# A Nanobody Against a Glutaredoxin Domain-Containing Protein

The target is a glutaredoxin domain-containing protein from Bacteria candidate phyla, and the binder is a nanobody.

Target sequence: MIITIYSTRSCPYCTMLKRWLDEKSVEYTNYNVDENPIAAQNMVRLSGQMGVPFSTVEYGDKQVEMILGFDRPKFEAVFKAAQSK

Starting nanobody sequence: QVQLVESGGGLVQTGGSLRLSCAASGRLGSDYAMGWFRQAPGKEREFVSSIYSSSGYTFYANSVKGRFTISRDNAKNTVYLQMNSLKAEDTAVYYCAAFDFSSLPGYEGYDGYYWGQGTQVTVSS

This is the structural model for those sequences.
């Protein structure tokens, strides 16, 4: 399971999401789109919008889920789907 | 609360130009994005362009790259969309949007977005 989080440095929901993942011992890659224009462009291309946090969760064979905001129920559903093989 | 007011829409022929403006009022913090979305009849709202307040970085949908330019007047909290080489497929209601990276939504909100009421752009042949 590969998780990528798109954030800004000042975003409180981004901080809350990353803390929540840390508490669950879930690994992720974080990009701060306010300092990384390539990551920002990728986020726009993938999500069709400009808000953060934005997350991708890749699991299994080519399954990629996209999550807008700190949507805890959607993260939990995606984690459950990823674990069921 | 932040209010966004668009202006500059209208009727223009293919190949023509328009400049949209969006003025923001209220408490938009120091770290935000502003930009434009558009919605044609029977289609979903789609991203057009954005500009980040802190970095000044700009972003465009592939369908408008090279034709549209977003810019910002920092002194007025106003963004502009210069639309050149307009095509029939650019016909839509254009919505100004802002996303405040530093604001916490109220108890009822999950969306960090503020939206304008839209301005119609019609491109005729």
């Amino acid at each position: 399971m590969i998780i990528t989080i798109y954030s800004t440095r000042s975003c409180p929901y981004c901080t809350m999401l990353k803390r929540w993942l840390d508490e669950k011992s879930v690994e992720y890659t974080n990009y701060n789109v306010d300092e990384n224009p390539i990551a920002a462009q990728n986020m726009v291309r993938l999500s069709g919008q400009m808000g953060v946090p934005f997350s991708t969760v890749e699991y299994g064979d080519k399954q990629v889920e996209m999550i807008l905001g700190f949507d805890r129920p959607k993260f939990e559903a995606v984690f459950k789907a990823a674990q069921s093989k | 609360q932040v209010q966004l007011v668009e202006s500059g829409g209208g009727l223009v022929q293919t190949g023509g130009s328009l400049r949209l403006s969006c003025a923001a009022s209220g408490r938009l913090g120091s770290d935000y994005a502003m930009g434009w979305f558009r919605q044609a009849p029977g289609k979903e709202r789609e991203f057009v362009s954005s500009i980040y307040s802190s970095s000044g970085y700009t972003f465009y949908a592939n369908s408008v790259k090279g034709r549209f330019t977003i810019s910002r007047d920092n002194a007025k909290n106003t963004v502009y969309l210069q639309m050149n080489s307009l095509k029939a497929e650019d016909t839509a209601v254009y919505y100004c949007a802002a996303f405040d990276f530093s604001s916490l939504p109220g108890y009822e909100g999950y969306d960090g977005y503020y939206w304008g009421q839209g301005t119609q752009v019609t491109v005729s042949s």

Every structure and outcome here is computed, not measured: a change in binding means a change in how favorably a structure-predicting model judges the variant's interface. Residues are numbered sequentially along each chain, not by an antibody scheme.

Trial 1. Three changes fall in the binder's CDR3: F99→Y, S102→D and Y113→M. Together they are strongly disfavored by the calculation, and the template stays as it was. In the template, Y113 hydrogen-bonds to the target's Q49 and to the backbone of M50 and G51, while also packing against M50. F99 lies against G51 and V52, and S102 only grazes S10 and P12. The variant has no reliable placement on the target, so its new contacts can't be read. A likely contributor is methionine's lack of a hydroxyl to replace tyrosine's hydrogen bonding.

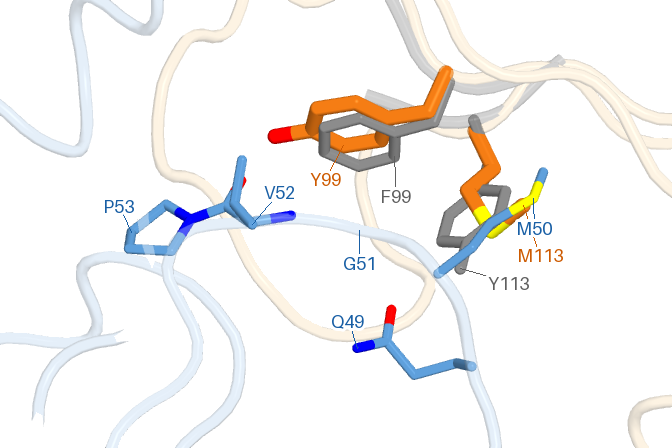
Binder changes Y113→M and F99→Y, laid onto the earlier design's pose, with the old side chains in gray, the new ones in orange and target residues Q49, M50, G51, V52 and P53 in blue. Only one of the repeated predictions is pictured each time, with dashes for its possible hydrogen bonds; a bond that most other predictions lack is treated as absent in the text.

Trial 2. The changes are M34→Q in CDR1, with Y52→E and F59→P in CDR2. A large predicted loss follows, and the template is kept. Y52 had packed against the target's V33 and D34, F59 against P37, A40 and Q41, and M34 had made slight contact with M50. The model finds no dependable pose for the variant. Glutamate at 52 would bring a negative charge toward the acidic D34, which may be part of the problem, though the three changes can't be separated.

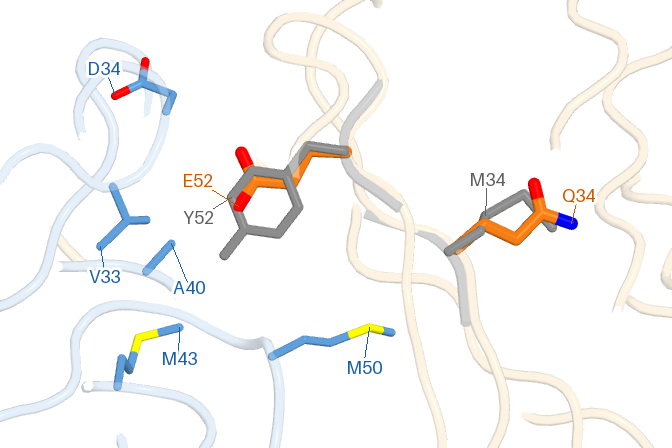
Binder changes Y52→E and M34→Q, laid onto the earlier design's pose, with target residues V33, D34, A40, M43 and M50.

Trial 3. Two CDR2 tyrosines lose their hydroxyls, Y52→F and Y57→F, and A97→V enlarges a small CDR3 residue. The set is predicted to weaken binding, so the template is unchanged. F52 still packs against the target's V33 but no longer against D34. F57 keeps P37 and adds E35, and V97 now packs on M50, which alanine only brushed. Elsewhere, the binder's E108 comes close to D71, another acid. That repulsion may contribute, but the contacts at the changed positions don't account for the loss.

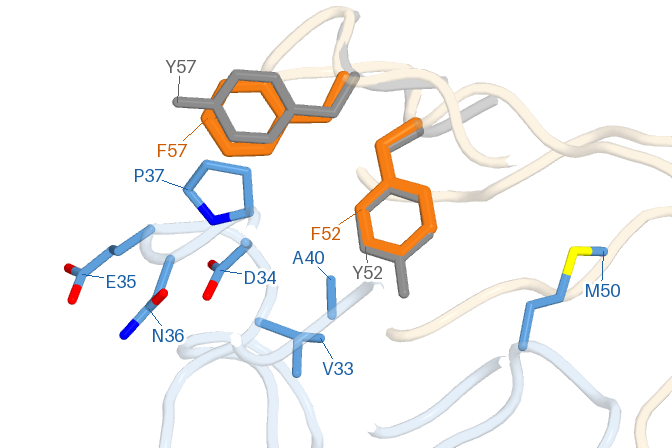
Binder changes Y52→F and Y57→F, with target residues V33, D34, E35, N36, P37, A40 and M50.

Trial 4. The changes are S54→R in CDR2, with F99→Y and S102→D in CDR3. The calculation disfavors them, and the template carries on. Y99 packs against the target's M50 and G51 and gains a hydrogen bond to the backbone of V52, while D102 gains one to S10. R54 finds no steady partner, and the binder's D31 stops packing on S10. One possible reason is that D102 brings a second acid to the serine that D31 already contacts. Added hydrogen bonds do not guarantee a better prediction.

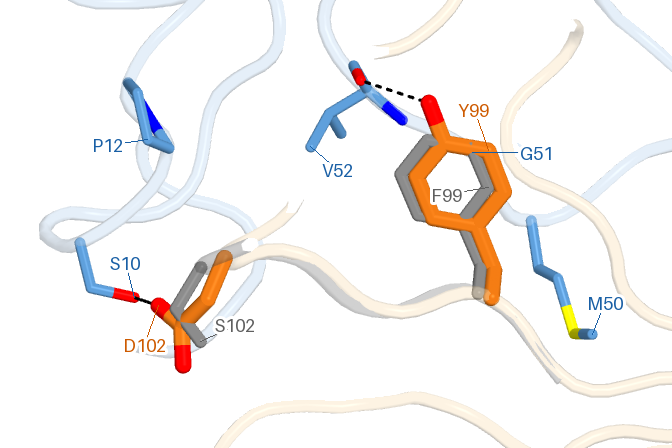
Binder changes F99→Y and S102→D, with target residues S10, P12, M50, G51 and V52.

Trial 5. Here S50→Q in CDR2 joins L104→M and Y113→L in CDR3. Binding is predicted to weaken greatly, and the template remains. L113 keeps only light contact with the target's Q49 and M50, and all of tyrosine's hydrogen bonds there are gone. Q50 still packs on M50, and M104 moves from P12 to Y13. Losses spread to CDR1, where D31 no longer packs on S10 and A33 leaves M50. Leucine is nonpolar and can't hydrogen-bond through its side chain, which probably matters here.

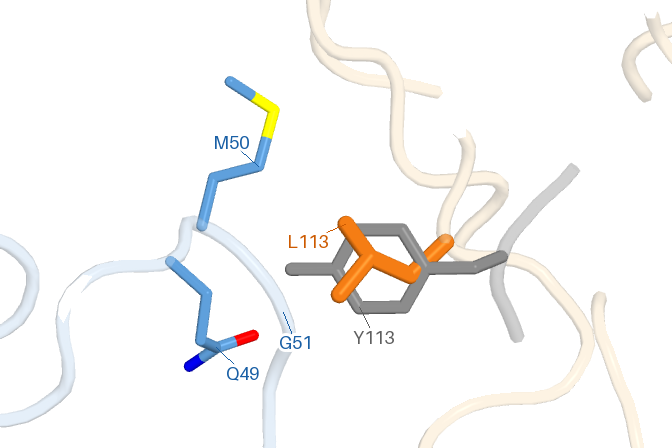
Binder change Y113→L, with target residues Q49, M50 and G51.

Trial 6. Two CDR3 changes are made, F101→E and Y113→I. The result is a large predicted loss, with the template retained. F101 had packed against the target's T8 and V52, and Y113 had held its hydrogen bonds to Q49, M50 and G51. With both replaced, the model can't settle the binder on the target. Placing a charged glutamate beside nonpolar V52 is a plausible cost, but the loss of Y113 is not isolated from it.

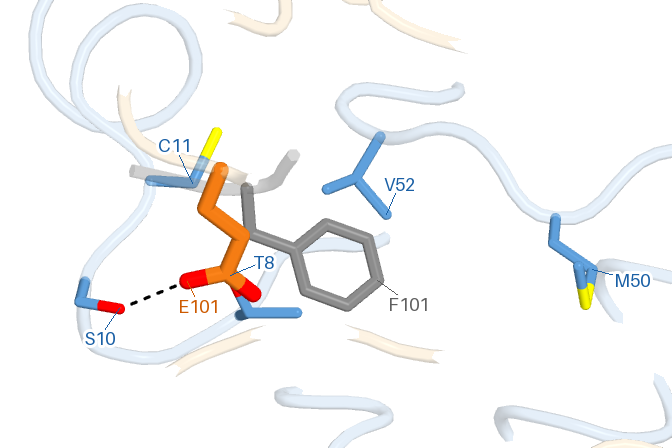
Binder change F101→E, with target residues T8, S10, C11, M50 and V52.

Trial 7. Three positions become isoleucine: F59→I in CDR2, and F101→I and P105→I in CDR3. The calculation favors this combination, and all three changes enter the template. I59 gives up the target's P37 but packs against A40, Q41 and V44. I101 keeps T8 and V52 and adds C11, whereas I105 makes less contact with Y13 than proline did. D31 gains a hydrogen bond to T8, and Y52 gains one to the backbone of M50. Nonpolar isoleucine seems well suited to the surfaces at 59 and 101, although no single change can claim the gain.

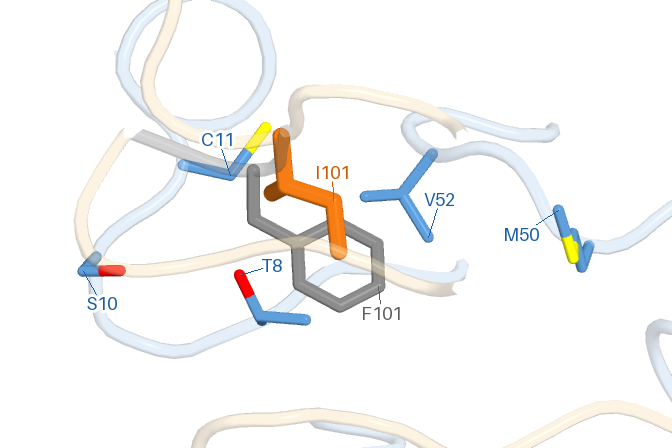
Binder change F101→I, with target residues T8, S10, C11, M50 and V52.

Trial 8. The changes are D31→S in CDR1 and A97→M in CDR3. Against the new template, they bring a large predicted loss and are not kept. D31 had hydrogen-bonded to the target's T8 and S10, and A97 had sat lightly against M50. The variant's pose is too uncertain to show what replaces these contacts. Serine is shorter than aspartate and uncharged, so it may not serve both partners, but the bulkier residue at 97 could also be to blame.

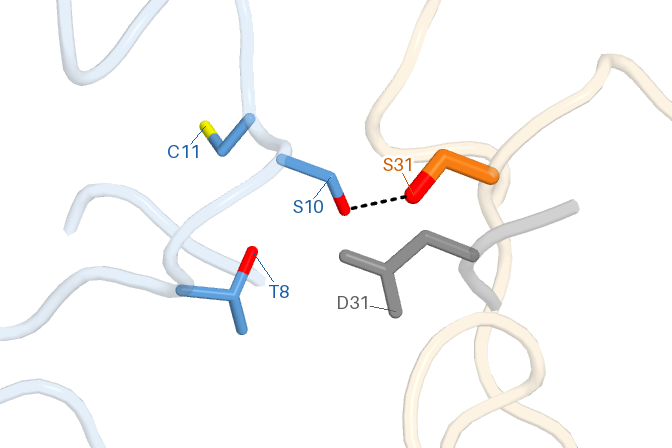
Binder change D31→S, with target residues T8, S10 and C11.

Trial 9. Larger or more polar aromatics are introduced with Y57→W in CDR2, and F99→Y and G106→Y in CDR3. They are predicted to weaken binding, and the template holds. W57 packs against the same target residues as tyrosine did: D34, E35, N36 and P37. Y99 keeps G51 and V52 and adds a hydrogen bond to V52's backbone, while Y106 now packs on Y13 and G69. Nothing in these contacts explains the loss.

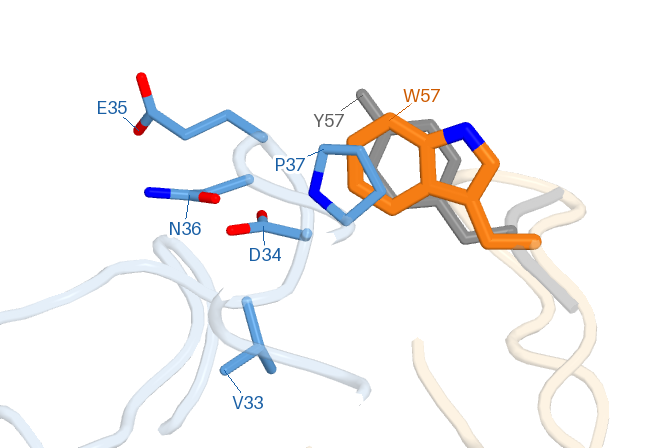
Binder change Y57→W, with target residues V33, D34, E35, N36 and P37.

Trial 10. D31→Y in CDR1 is paired with I59→L in CDR2. The pair is strongly disfavored by the calculation, leaving the template in place. Y31 packs on the target's S10 but loses aspartate's hydrogen bonds to T8 and S10. L59 keeps A40 and V44 but not Q41. New packing by L104 on Y13 and by Y107 on D71 does not make up the difference. The loss of the acid at 31 is a likely factor, since it removes the hydrogen bonds.

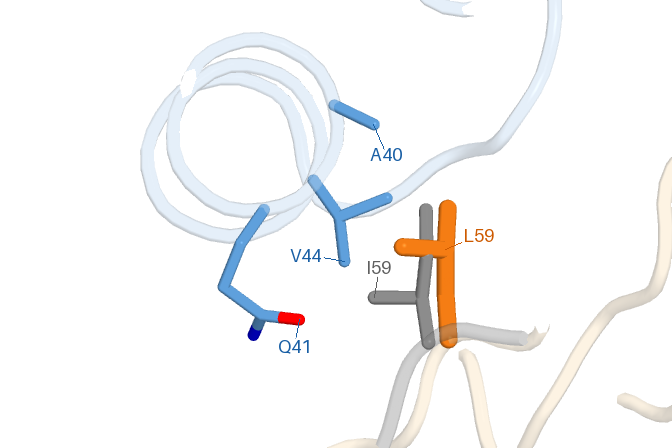
Binder change I59→L, with target residues A40, Q41 and V44.

Trial 11. D31→Y returns, now with A98→L in CDR3. Binding is again predicted to weaken, though less severely than in the previous trial, and the template stands. Y31 once more trades its hydrogen bonds to the target's T8 and S10 for packing on S10. L98 only skims M50, just as alanine did. Y52 picks up T8 while I101 lets it go. The result is consistent with a need for aspartate's hydrogen bonding at 31.

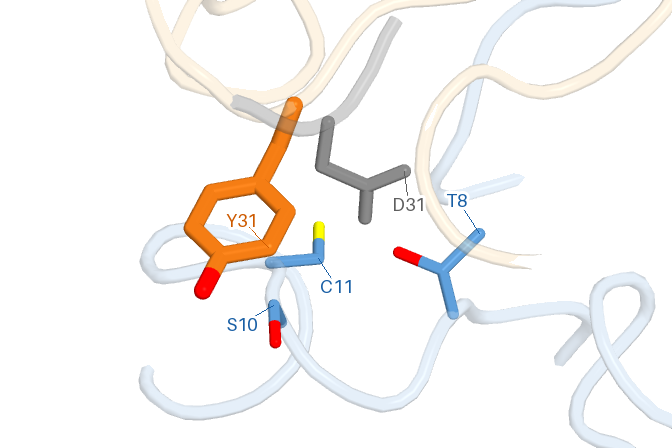
Binder change D31→Y, with target residues T8, S10 and C11.

Trial 12. I59→F restores the original CDR2 phenylalanine, while L104→G and I105→G strip two CDR3 side chains. The prediction is essentially unchanged, so the template is not replaced. F59 packs against the target's P37, A40, Q41 and V44. G104 loses the packing on P12 and the backbone hydrogen bond to Y13, but G105 forms a backbone-to-backbone hydrogen bond with F70. These gains and losses may roughly cancel.

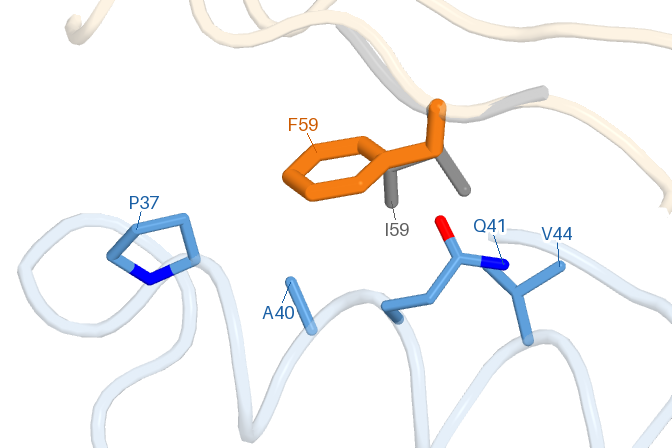
Binder change I59→F, with target residues P37, A40, Q41 and V44.

Trial 13. The changes are G35→I in CDR1 and Y107→E in CDR3. They produce a large predicted loss, and the template is untouched. G35 sits in slight contact with the target's M50, and Y107 packs on G69. No trustworthy pose emerges for the variant. Replacing an aromatic ring with a charged side chain at 107 may hurt, as may the added bulk at 35.

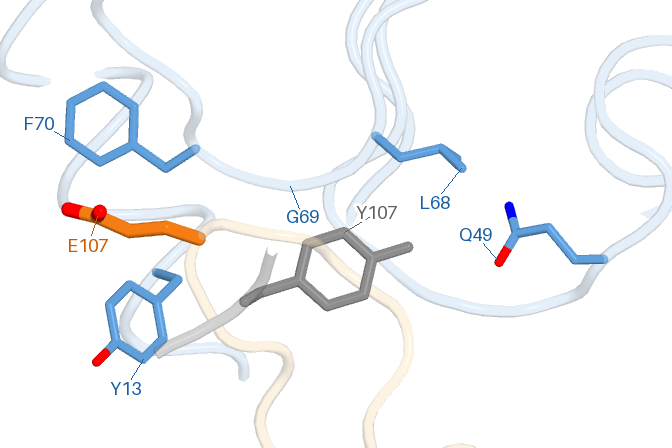
Binder change Y107→E, with target residues Y13, Q49, L68, G69 and F70.

Trial 14. S55→D in CDR2 accompanies Y107→R in CDR3. The calculation disfavors the pair heavily, and the template continues. S55 had packed against the target's D34, and Y107 against G69; neither contact can be traced in the variant, whose placement is unreliable. An aspartate at 55 would face the like charge of D34, a plausible source of trouble.

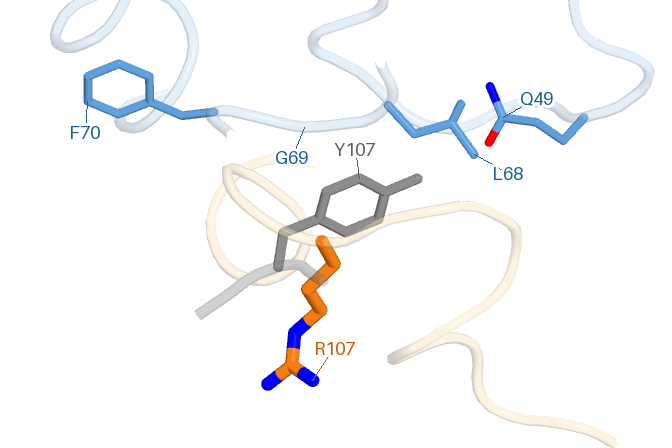
Binder change Y107→R, laid onto the earlier design's pose, with target residues Q49, L68, G69 and F70.

Trial 15. Two small CDR3 residues are enlarged, A97→L and G109→D. Binding is predicted to weaken greatly, and neither change is kept. A97 had lightly touched the target's M50 and G109 had done the same with L68. The model loses confidence in where the binder sits. A charged aspartate beside nonpolar L68 is one likely penalty, though leucine at 97 may share the blame.

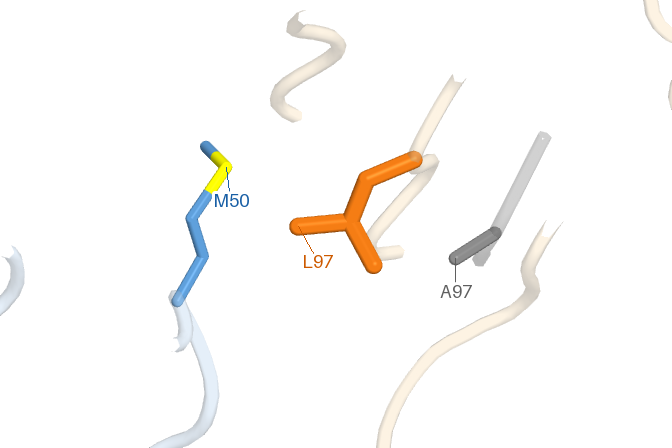
Binder change A97→L, with target residue M50.

Trial 16. The changes are G35→A in CDR1, with S50→A and Y52→I in CDR2. A large predicted loss results, and the template persists. S50 had packed on the target's M50, which G35 also lightly touched. Y52 had packed on V33 and hydrogen-bonded to the backbone of M50. The variant yields no firm pose. Isoleucine removes the aromatic ring at 52, which may matter, but the three effects are mixed.

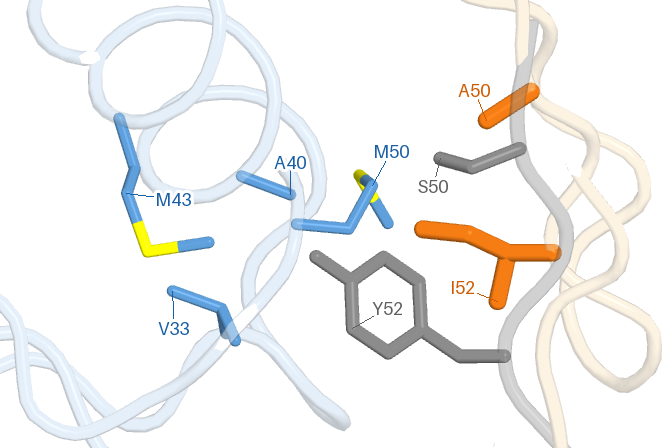
Binder changes Y52→I and S50→A, with target residues V33, A40, M43 and M50.

Trial 17. I59→V in CDR2 is combined with Y113→T in CDR3. The pair is strongly disfavored by the calculation, so the template survives. V59 packs only on the target's A40, losing Q41 and V44. T113 barely reaches Q49 and forms none of tyrosine's hydrogen bonds. D31 also loses its bond to T8, and S50 its packing on M50. Threonine has a hydroxyl but is much smaller than tyrosine, probably too small to do the same work.

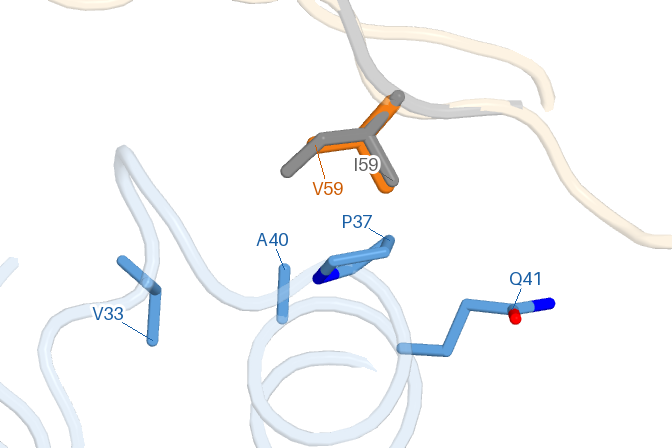
Binder change I59→V, with the old binder laid onto the new pose and target residues V33, P37, A40 and Q41.

Trial 18. Both changes are in CDR2: Y52→F and I59→M. They are predicted to strengthen binding, and both join the template. F52 keeps its packing on the target's V33 but gives up the hydrogen bond to M50's backbone. M59 packs on A40 and V44, without Q41. Elsewhere, F47 packs on G48, L104 adds Y13, and E108 forms a backbone-to-backbone hydrogen bond with F70. Methionine is nonpolar, which suits A40 and V44, but the pair's effects can't be divided.

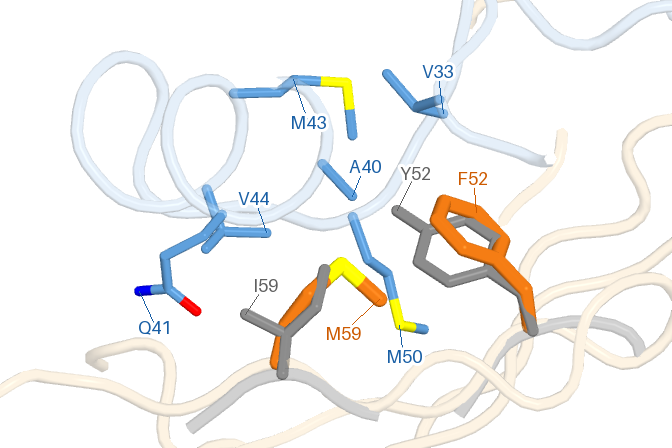
Binder changes I59→M and Y52→F, with target residues V33, A40, Q41, M43, V44 and M50.

Trial 19. The changes are S55→Y in CDR2, with S102→W and E108→V in CDR3. The outcome is a large predicted loss, and the template stays. E108 had bonded to the target's F70 backbone-to-backbone, hydrogen-bonded through its side chain to the backbone of R72, and packed on F70 and D71, despite the like charge of D71. The variant has no secure pose. Valine's side chain can't replace the hydrogen bond to R72, a likely factor alongside two much bulkier neighbors.

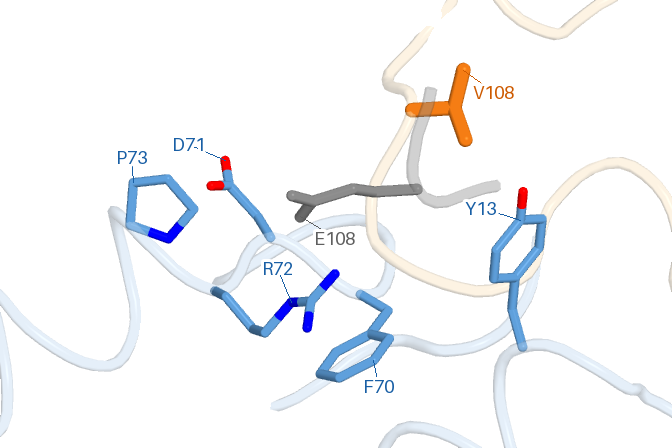
Binder change E108→V, laid onto the earlier design's pose, with target residues Y13, F70, D71, R72 and P73.

The overall best is the design from trial 18, with a large predicted gain over the start and a confidently modelled interface. It carries Y52→F, F59→M, F101→I and P105→I.

Final nanobody sequence: QVQLVESGGGLVQTGGSLRLSCAASGRLGSDYAMGWFRQAPGKEREFVSSIFSSSGYTMYANSVKGRFTISRDNAKNTVYLQMNSLKAEDTAVYYCAAFDISSLIGYEGYDGYYWGQGTQVTVSS

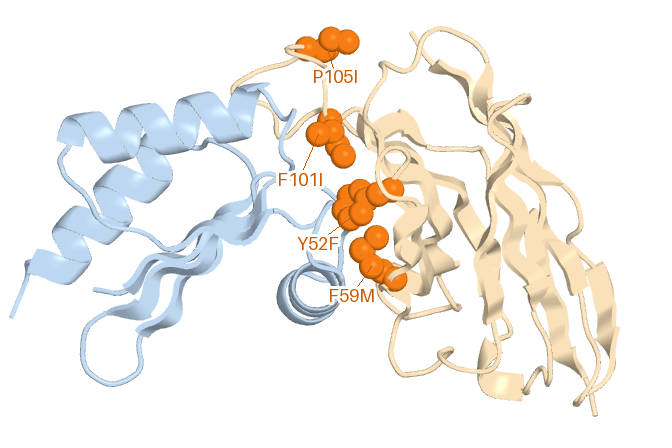
The whole final complex, with the target in pale blue, the binder in pale orange and the side chains that differ from the start as orange spheres.

What this target wants from a binder, as far as the predictions favor it, is a few polar anchors set among nonpolar contacts. Position 113 favors tyrosine, which hydrogen-bonds around the target's Q49, M50 and G51; methionine, leucine, isoleucine and threonine all appear only in strongly disfavored sets. Position 31 favors aspartate, bonded to T8 and S10, over serine or tyrosine. E108 seems worth keeping for its bonds to F70 and R72.

Around these, position 59 favors a nonpolar side chain against A40 and V44. Methionine and isoleucine appear in favored sets, and phenylalanine in a neutral one; leucine, valine and proline appear only in losing company. Position 101 favors isoleucine beside T8, C11 and V52, and glutamate looks unsuitable. Position 52 favors an aromatic ring against V33, with phenylalanine seen in both a losing and a winning set. At 99, phenylalanine is the safer choice, since tyrosine loses in all three of its combinations, even when it gains a hydrogen bond.

The predictions advise against adding acids near D34, swapping Y107 for a charged residue, or enlarging A97 beside M50. Because every trial combines changes, each of these preferences is a guide for further testing rather than a settled rule.